Designing a minibinder against Thermodesulfovibrio yellowstonii RuvA

The target, Holliday junction branch migration complex subunit RuvA: MLDFIKGKVITVKPDKIVIQTGGIGYSVKIPIRVSRYINRDEETQIFTSLIVKEESIEIYGFLESSERDLFEELIKIAGIGPKMAINILSTYDRETLYKIIDHEDIKSLSKIPGIGKKTAQRILLELRGILPSLQYEKDQKYDDILSALLNLGYKRLEAKEVLDKIYNNEKDEATIIRESLSILAGKDGK

The starting binder, 64 residues long: QETDQEVLRREFPTAEEFAEYYLEKYKEQFKEEGDDDDDDDYNEEGDKAFKEFLKKFYEEYIAQ

Predicted complex (target, then binder):
Amino acid sequence: MLDFIKGKVITVKPDKIVIQTGGIGYSVKIPIRVSRYINRDEETQIFTSLIVKEESIEIYGFLESSERDLFEELIKIAGIGPKMAINILSTYDRETLYKIIDHEDIKSLSKIPGIGKKTAQRILLELRGILPSLQYEKDQKYDDILSALLNLGYKRLEAKEVLDKIYNNEKDEATIIRESLSILAGKDGK
Amino acid sequence: QETDQEVLRREFPTAEEFAEYYLEKYKEQFKEEGDDDDDDDYNEEGDKAFKEFLKKFYEEYIAQ
């Protein structure tokens, strides 16, 4: 419904802004981390997520659509509402959060304010389950190929360096293994 | 006209007061949305880390 608001920023607070467009001032909740990049009296575009509850209408805002999209994925997780999702994104940016989830780093998730071990485990399980495609499949496929190279007798660092150069989600495992072996064999003379 | 930072400095004269206010606000937001059972896994280390982030934010962007 509401994808973005483009207008003049009237007020900047640590956790919210007021952005004016068409004679209307919209109160938009933001991650604290974001407020330092927003200046009063400047024309700004904010990507939004509109949250309608029984007794409230709230607008959450982000400087990049990718971060707004991550917010919307987070709130699909059982037990994670908009306020919890904004706290997560106030603690970690998008790239850092993906790495934490990808490496199953429970300790880093538990550092988010108000999040205990049970909630951290739920976030990890549910977010990996909702985003199983590229990130999860790549990790499995990558690890399987690395294991195959190790089983053939190549050292871990050597195999990892080669695999990092040629890995591509669009190639099948057999192709990547053949290309890796070609490069690893080539080190003997070239 | 008074700047947003000047208003915040008046409202929160110290980084500690600012950090305590926003830490508690965020923790209350979790309680409103989370399961009550999550409270038994309370993480003081995470609260301390976020409080230090908030103090640094105050010193860099509010106190100047």

The site combines exposed nonpolar target residues (P14, I32, M84, P113) with basic ones (R36, R40, K53, K83). The binder's first helix lies by target P14 and R40, its second runs from P14 to the helix beginning at P82, and its third crosses P113, I32 and R36. All structures and verdicts here are computed, and none has been checked by experiment.

Variant 1. E32→W/E33→V/D37→Q is inferior to the starting design by the score. Binder E32 and E33 originally form salt bridges with target K83 and K53, respectively, and E33 also hydrogen bonds to the target backbone at G81, K83 and M84. Neither replacement offers a carboxylate, a plausible cost, although the variant cannot be placed reliably enough to read its contacts.

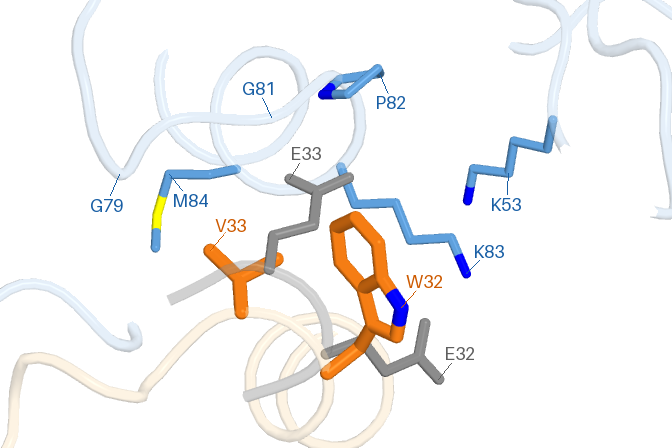
E33→V and E32→W near target K53, G81, K83 and M84, with old side chains gray, new ones orange and target residues blue. The close-ups each come from a single predicted structure, whose polar contacts are dashed; only those that persist from model to model count as bonds in the text.

Variant 2. F30→L/D41→V/N43→R is predicted to be beneficial and is carried forward. Binder L30 lies against target K83 and M84, where phenylalanine met M84 and G114. Binder V41 makes no lasting contact, R43 gives up the asparagine's hydrogen bond to target S110, and binder L54 now reaches target I32. Better nonpolar packing may outweigh the lost bond, but no single change can take the credit.

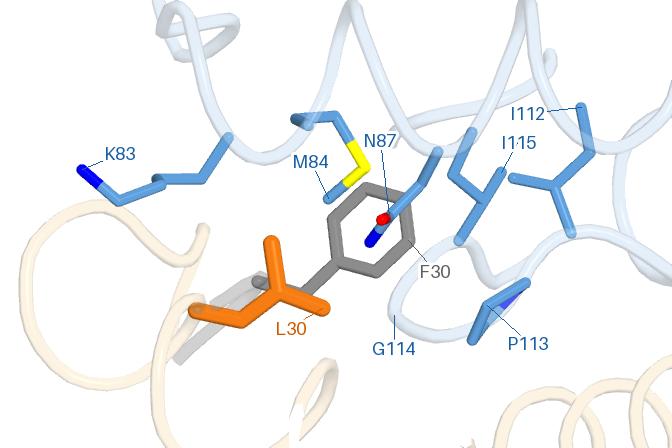
F30→L beside target K83, M84, P113 and G114.

Variant 3. Y22→L/E32→I/R43→D is far less likely to bind, by the model, than the best design so far. Binder Y22 spans target P14, D15 and I32, and binder E32 pairs with target K83. No dependable arrangement emerges afterward; leucine may be too short to cover the ring's patch, and isoleucine cannot form the salt bridge.

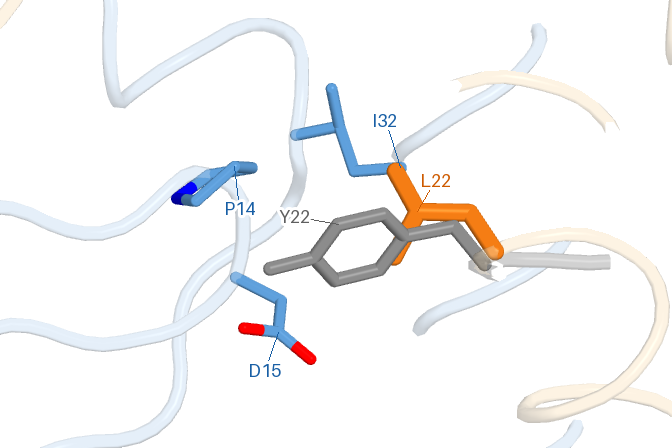
Y22→L with target P14, D15 and I32.

Variant 4. Q1→H/L8→Y/D37→L is predicted to be strongly deleterious. Beforehand, binder L8 rests on target P14 and the binder's loop residue D37 on target K118, while position 1 has no stable partner. The new complex is uncertain, so crowding by tyrosine and the loss of an acid near a lysine are only possible explanations.

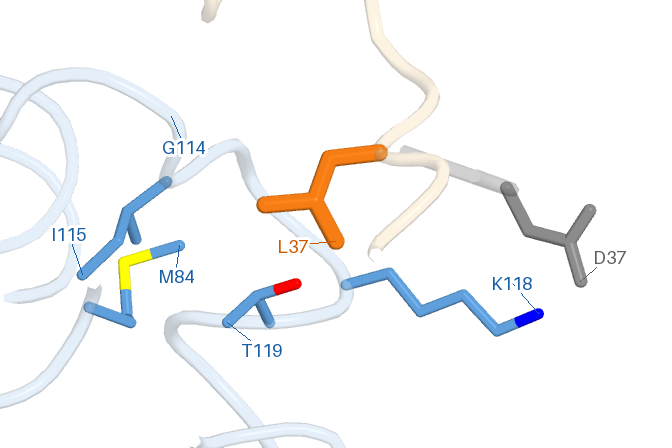
D37→L, overlaid on the earlier design's pose, near target G114, K118 and T119.

Variant 5. With D4→A/G46→L/F57→D, the design is much inferior by the score. The changes remove binder D4's salt bridge to target R40, add bulk near target S110, and put a charge where binder F57 covers target I32 and R36. Aspartate is probably a poor partner for isoleucine, though there is no trustworthy pose to confirm it.

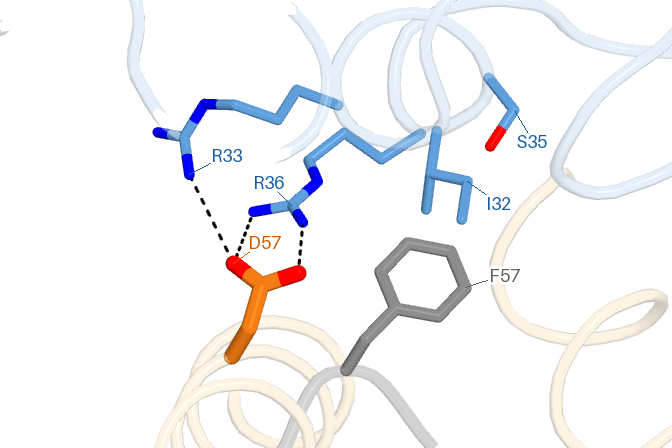
F57→D facing target I32, R33 and R36.

Variant 6. Y26→F/E33→D/A49→K is less likely to bind, by the model. Lacking the hydroxyl, binder F26 loses the hydrogen bond to target S90. Binder D33 forms salt bridges with target K53 and K83 but loses the backbone bond to M84 and the packing on G81 and P82. Binder position 49 still meets target K111. Added charge pairs apparently do not cover these losses.

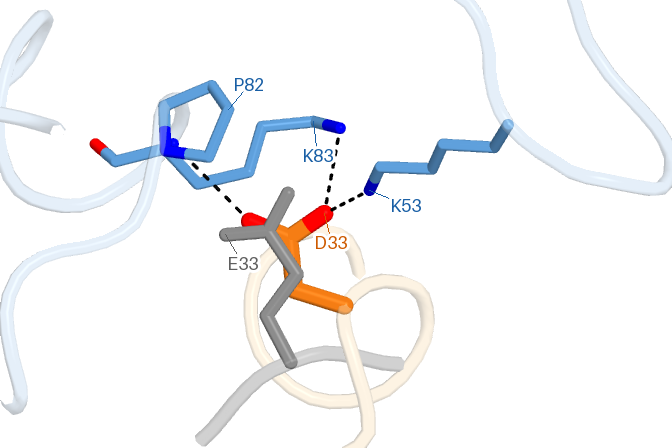
E33→D near target K53, P82 and K83, with the old binder overlaid on the new pose.

Variant 7. D4→P/L8→V is predicted to be neutral and is not kept. Binder P4 touches target V12 in place of the salt bridge to R40, and the smaller binder V8 still reaches target P14. That salt bridge therefore looks dispensable, at least in this combination.

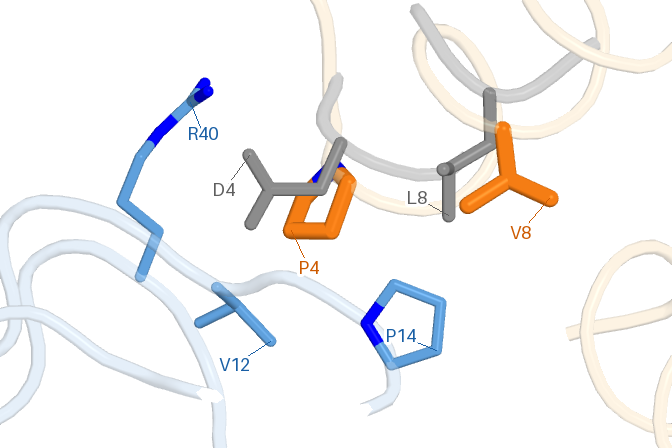
D4→P and L8→V beside target V12, P14 and R40.

Variant 8. E2→H/Y22→R/L23→V comes out far inferior by the score. Binder E2 bonds to target R40 through its own backbone, and binder L23 only grazes target P113, so Y22 has the most side-chain contact to lose. Arginine may be a poor substitute for a ring over target P14 and I32, but the variant's placement is unresolved.

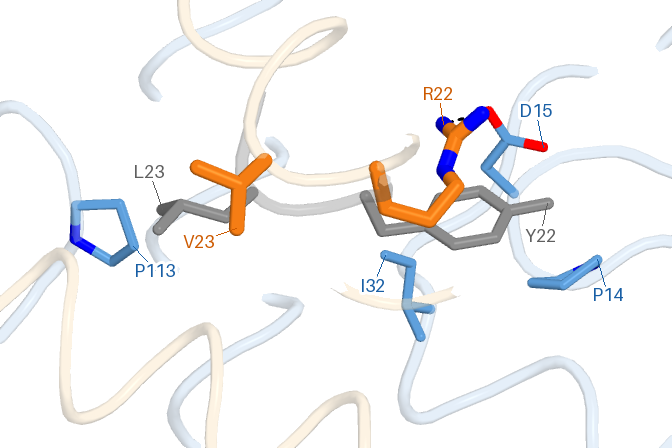
Y22→R and L23→V with target P14, D15, I32 and P113.

Variant 9. For Y26→M/L30→Y, the prediction is neutral, and the best design so far stands. Binder M26 keeps target N87 but leaves I32 and S90, while binder Y30 trades target K83 for P113 and G114 and stays on M84. The changes may offset each other, or both positions may simply be tolerant.

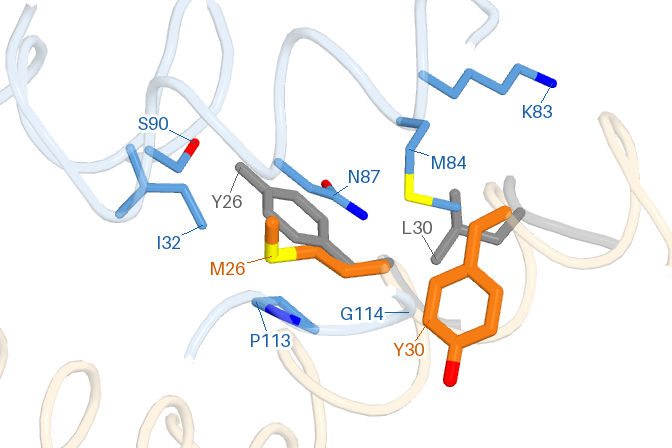
Y26→M and L30→Y among target M84, N87, S90 and P113.

Variant 10. F18→N/F50→Y makes binding much less likely, by the model. Each binder phenylalanine sits on a target proline, F18 on P14 and F50 on P113, a commonly favorable pairing. Asparagine removes one ring and tyrosine adds a hydroxyl that may be awkward to bury. Without a reliable structure, either could be responsible.

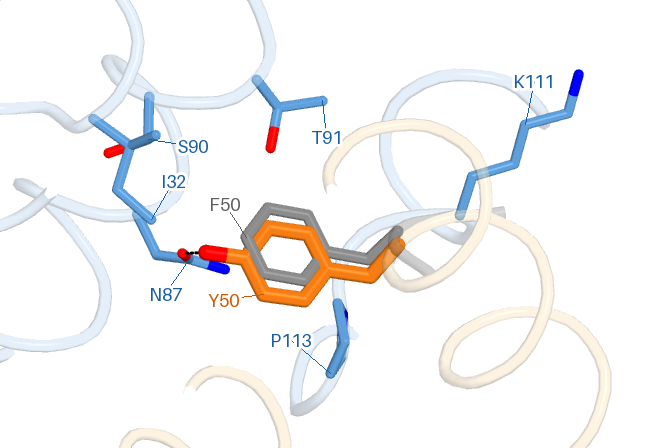
F50→Y near target S90, T91, K111 and P113.

Variant 11. E33→T/F57→Q/Y61→Q is predicted to be deleterious. Binder T33 touches target M84 but makes neither of the glutamate's backbone hydrogen bonds. On the binder's third helix, Q57 only brushes target I32 and R36, though Q61 holds its contact with that arginine. Both a polar anchor and a nonpolar patch seem to suffer.

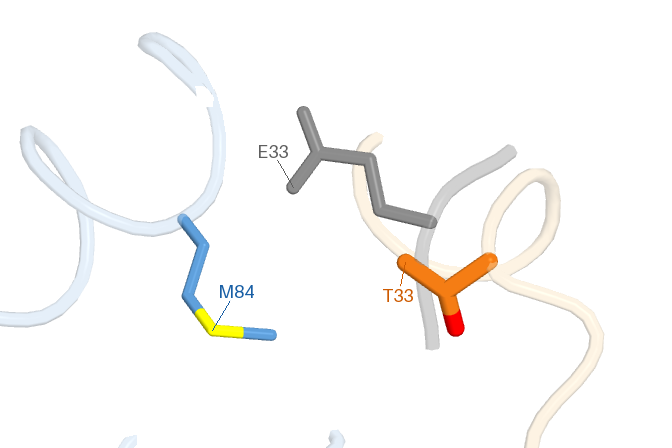
E33→T by target M84, with the old binder overlaid on the new pose.

Variant 12. L30→F/E33→D is inferior by the score. Binder F30 returns to its original partners, target M84 and G114, and binder D33 retains only the hydrogen bond to the M84 backbone. Aspartate is a methylene shorter than glutamate, so this and variant 6 suggest that reach matters as well as charge, although neither isolates the change.

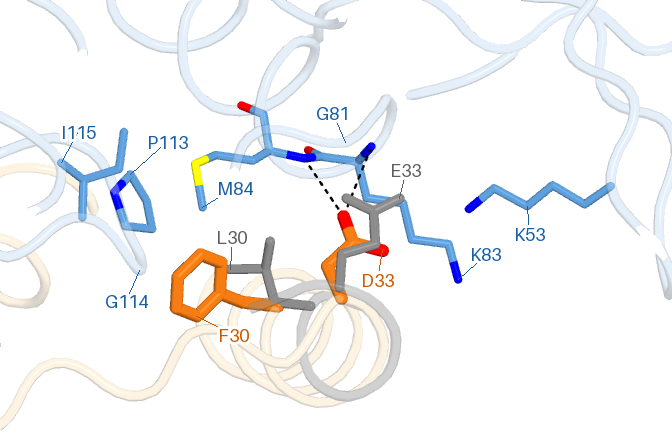
L30→F and E33→D with target G81, K83, M84 and G114.

Variant 13. D4→Y/R43→L/D47→V leaves the design less likely to bind, by the model. Binder Y4 exchanges target R40 for packing on V12 and K13 and a hydrogen bond to S35. Binder positions 43 and 47 make little contact before or after, yet F53 and L54, further along their helix, both lose target I32. That indirect loss may be what counts.

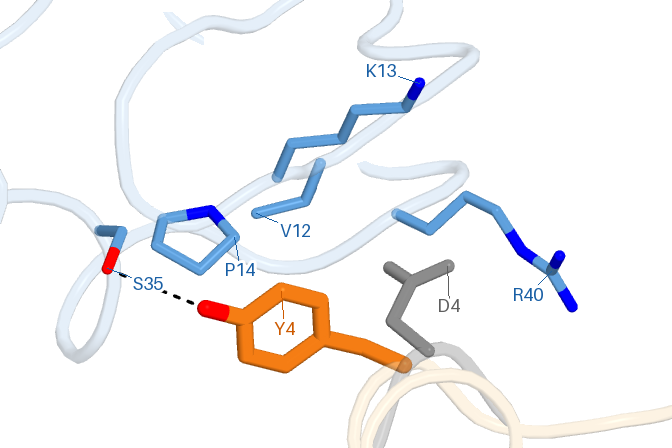
D4→Y among target V12, K13, S35 and R40.

Variant 14. K27→L/G34→M/A49→G is superior by the score and becomes the best design so far. In the binder's loop, M34 reaches target G114, where glycine had no regular partner. Binder L27 just skims target P113, and binder G49 largely lets go of target K111. Binder L30 also gains target P113, and binder E33 a bond to the target's G81 backbone. Fuller nonpolar coverage of the target loop is a reasonable explanation for the set.

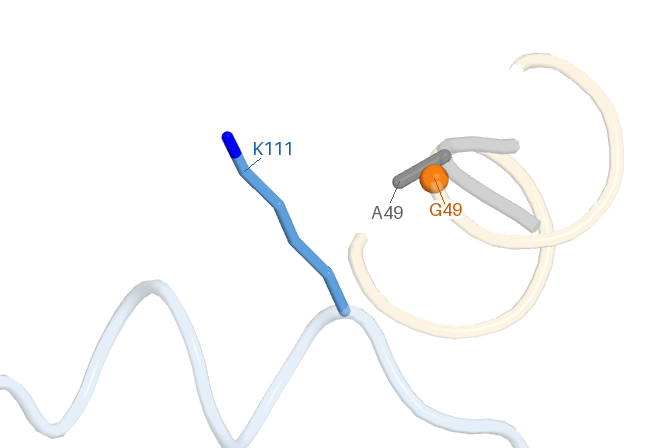
A49→G next to target K111.

Variant 15. T3→W/D4→W/G46→Y is predicted to be highly deleterious. Binder G46 sits close enough to target S110 for a hydrogen bond between backbones, probably leaving little room for tyrosine. The tryptophans also add bulk by target R40 and remove its acidic partner. The model settles on no convincing complex, so a clash remains an inference.

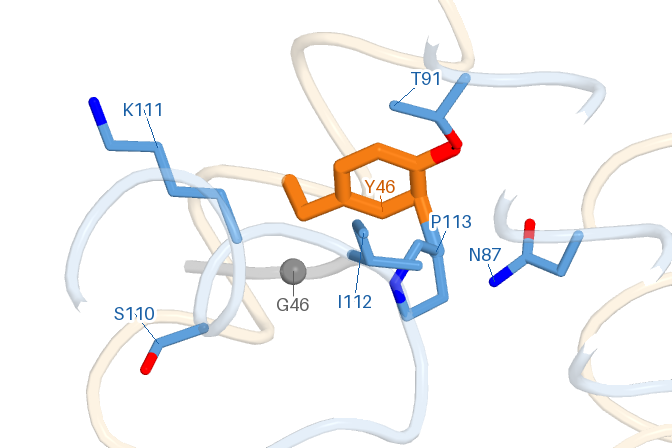
G46→Y against target S110, K111, I112 and P113.

Variant 16. F53→M/F57→V proves inferior by the score. Binder M53 keeps target I32 but loses R33 and S90, and binder V57 hardly reaches target I32 or R36. Binder Y61 comes off that arginine too. The smaller side chains apparently cannot span the surface that the two rings cover.

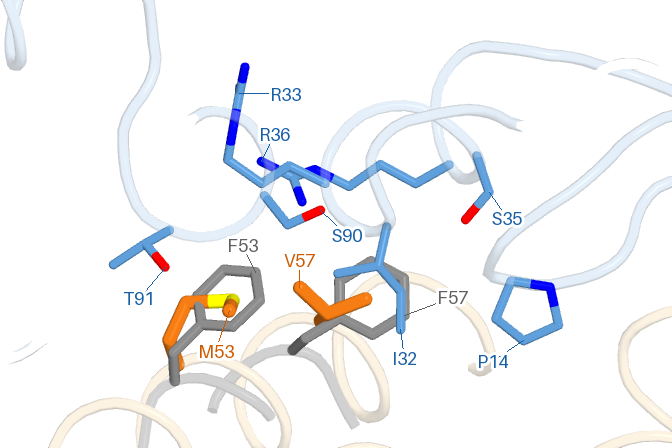
F53→M and F57→V over target I32, R33, R36 and S90.

Variant 17. D38→V/F57→W/Y61→M is far less likely to bind, by the model. Binder D38 hydrogen bonds to target G116 and T119, which a valine side chain cannot do. Binder W57 keeps target I32 but shifts from R36 to P14, while binder M61 stays on R36 and binder L8 loses P14. Both the lost loop bonds and the larger ring may contribute.

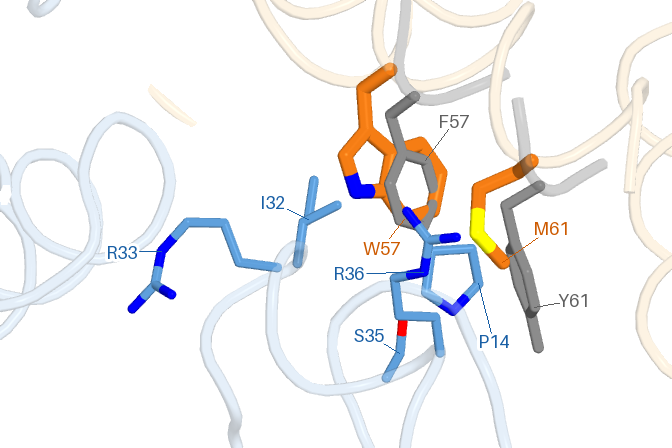
F57→W and Y61→M near target P14, I32 and R36.

Variant 18. Y26→A/Q29→A is predicted to be beneficial and is kept. Binder A26 gives up target I32 and S90 and scarcely meets N87, while binder A29 still touches target K83. Elsewhere, binder E32, E33 and F53 gain contacts with target K83, P82 and T91, respectively, though binder D38 loses target G116. Smaller side chains may let their neighbors settle, but the contacts do not fully explain the gain.

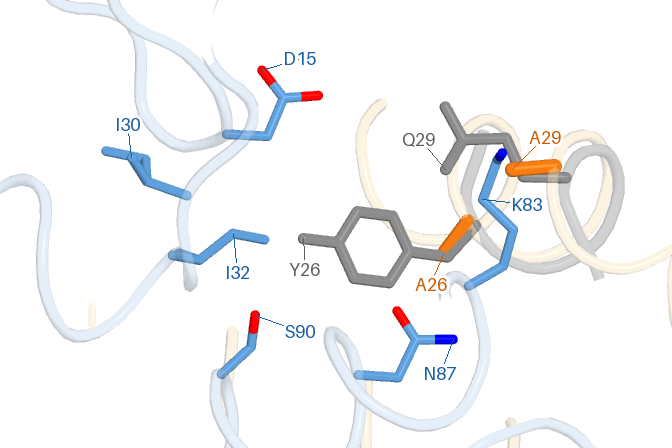
Y26→A and Q29→A with target I32, K83, N87 and S90.

The best design overall is variant 18, which carries F30→L/D41→V/N43→R, K27→L/G34→M/A49→G and Y26→A/Q29→A. It is far superior to the start by the score, and its interface is predicted with confidence.

Its sequence: QETDQEVLRREFPTAEEFAEYYLEKALEALKEEMDDDDDDVYREEGDKGFKEFLKKFYEEYIAQ

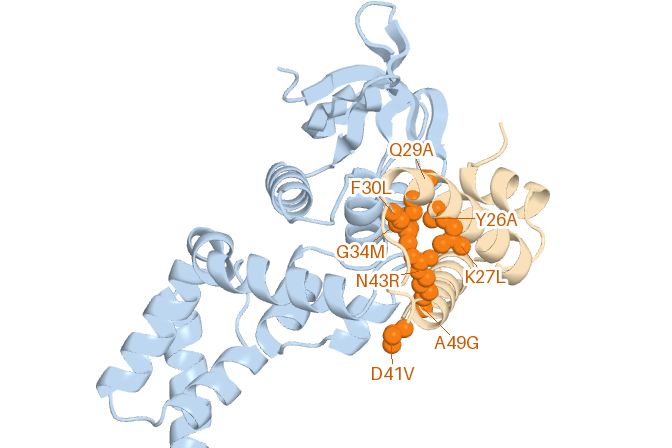
The final complex, with the target pale blue, the binder pale orange and side chains that differ from the start as orange spheres.

Since changes always come in groups, the preferences at individual positions are inferences. The predictions favor aromatic rings over the target's exposed nonpolar spots: binder F18 and Y22 on target P14, binder F50 on target P113, and binder F53 and F57 around target I32. They also favor flexible nonpolar side chains, binder L30 and M34, along target M84, P113 and G114.

For polar contacts, the predictions favor glutamate at binder position 33, long enough to reach the backbone of target K83 and M84. Salt bridges surround these contacts, from binder E32 to target K53 and K83, binder E60 to target R36, and binder K25 to target D15. Small residues suit binder positions 26 and 29, and glycine suits position 46, where the two backbones meet. By the model, the binder changes to avoid are shortening E33, replacing the rings at 18, 22, 50, 53 or 57, adding bulk at 46, and making the loop acids D37 and D38 nonpolar.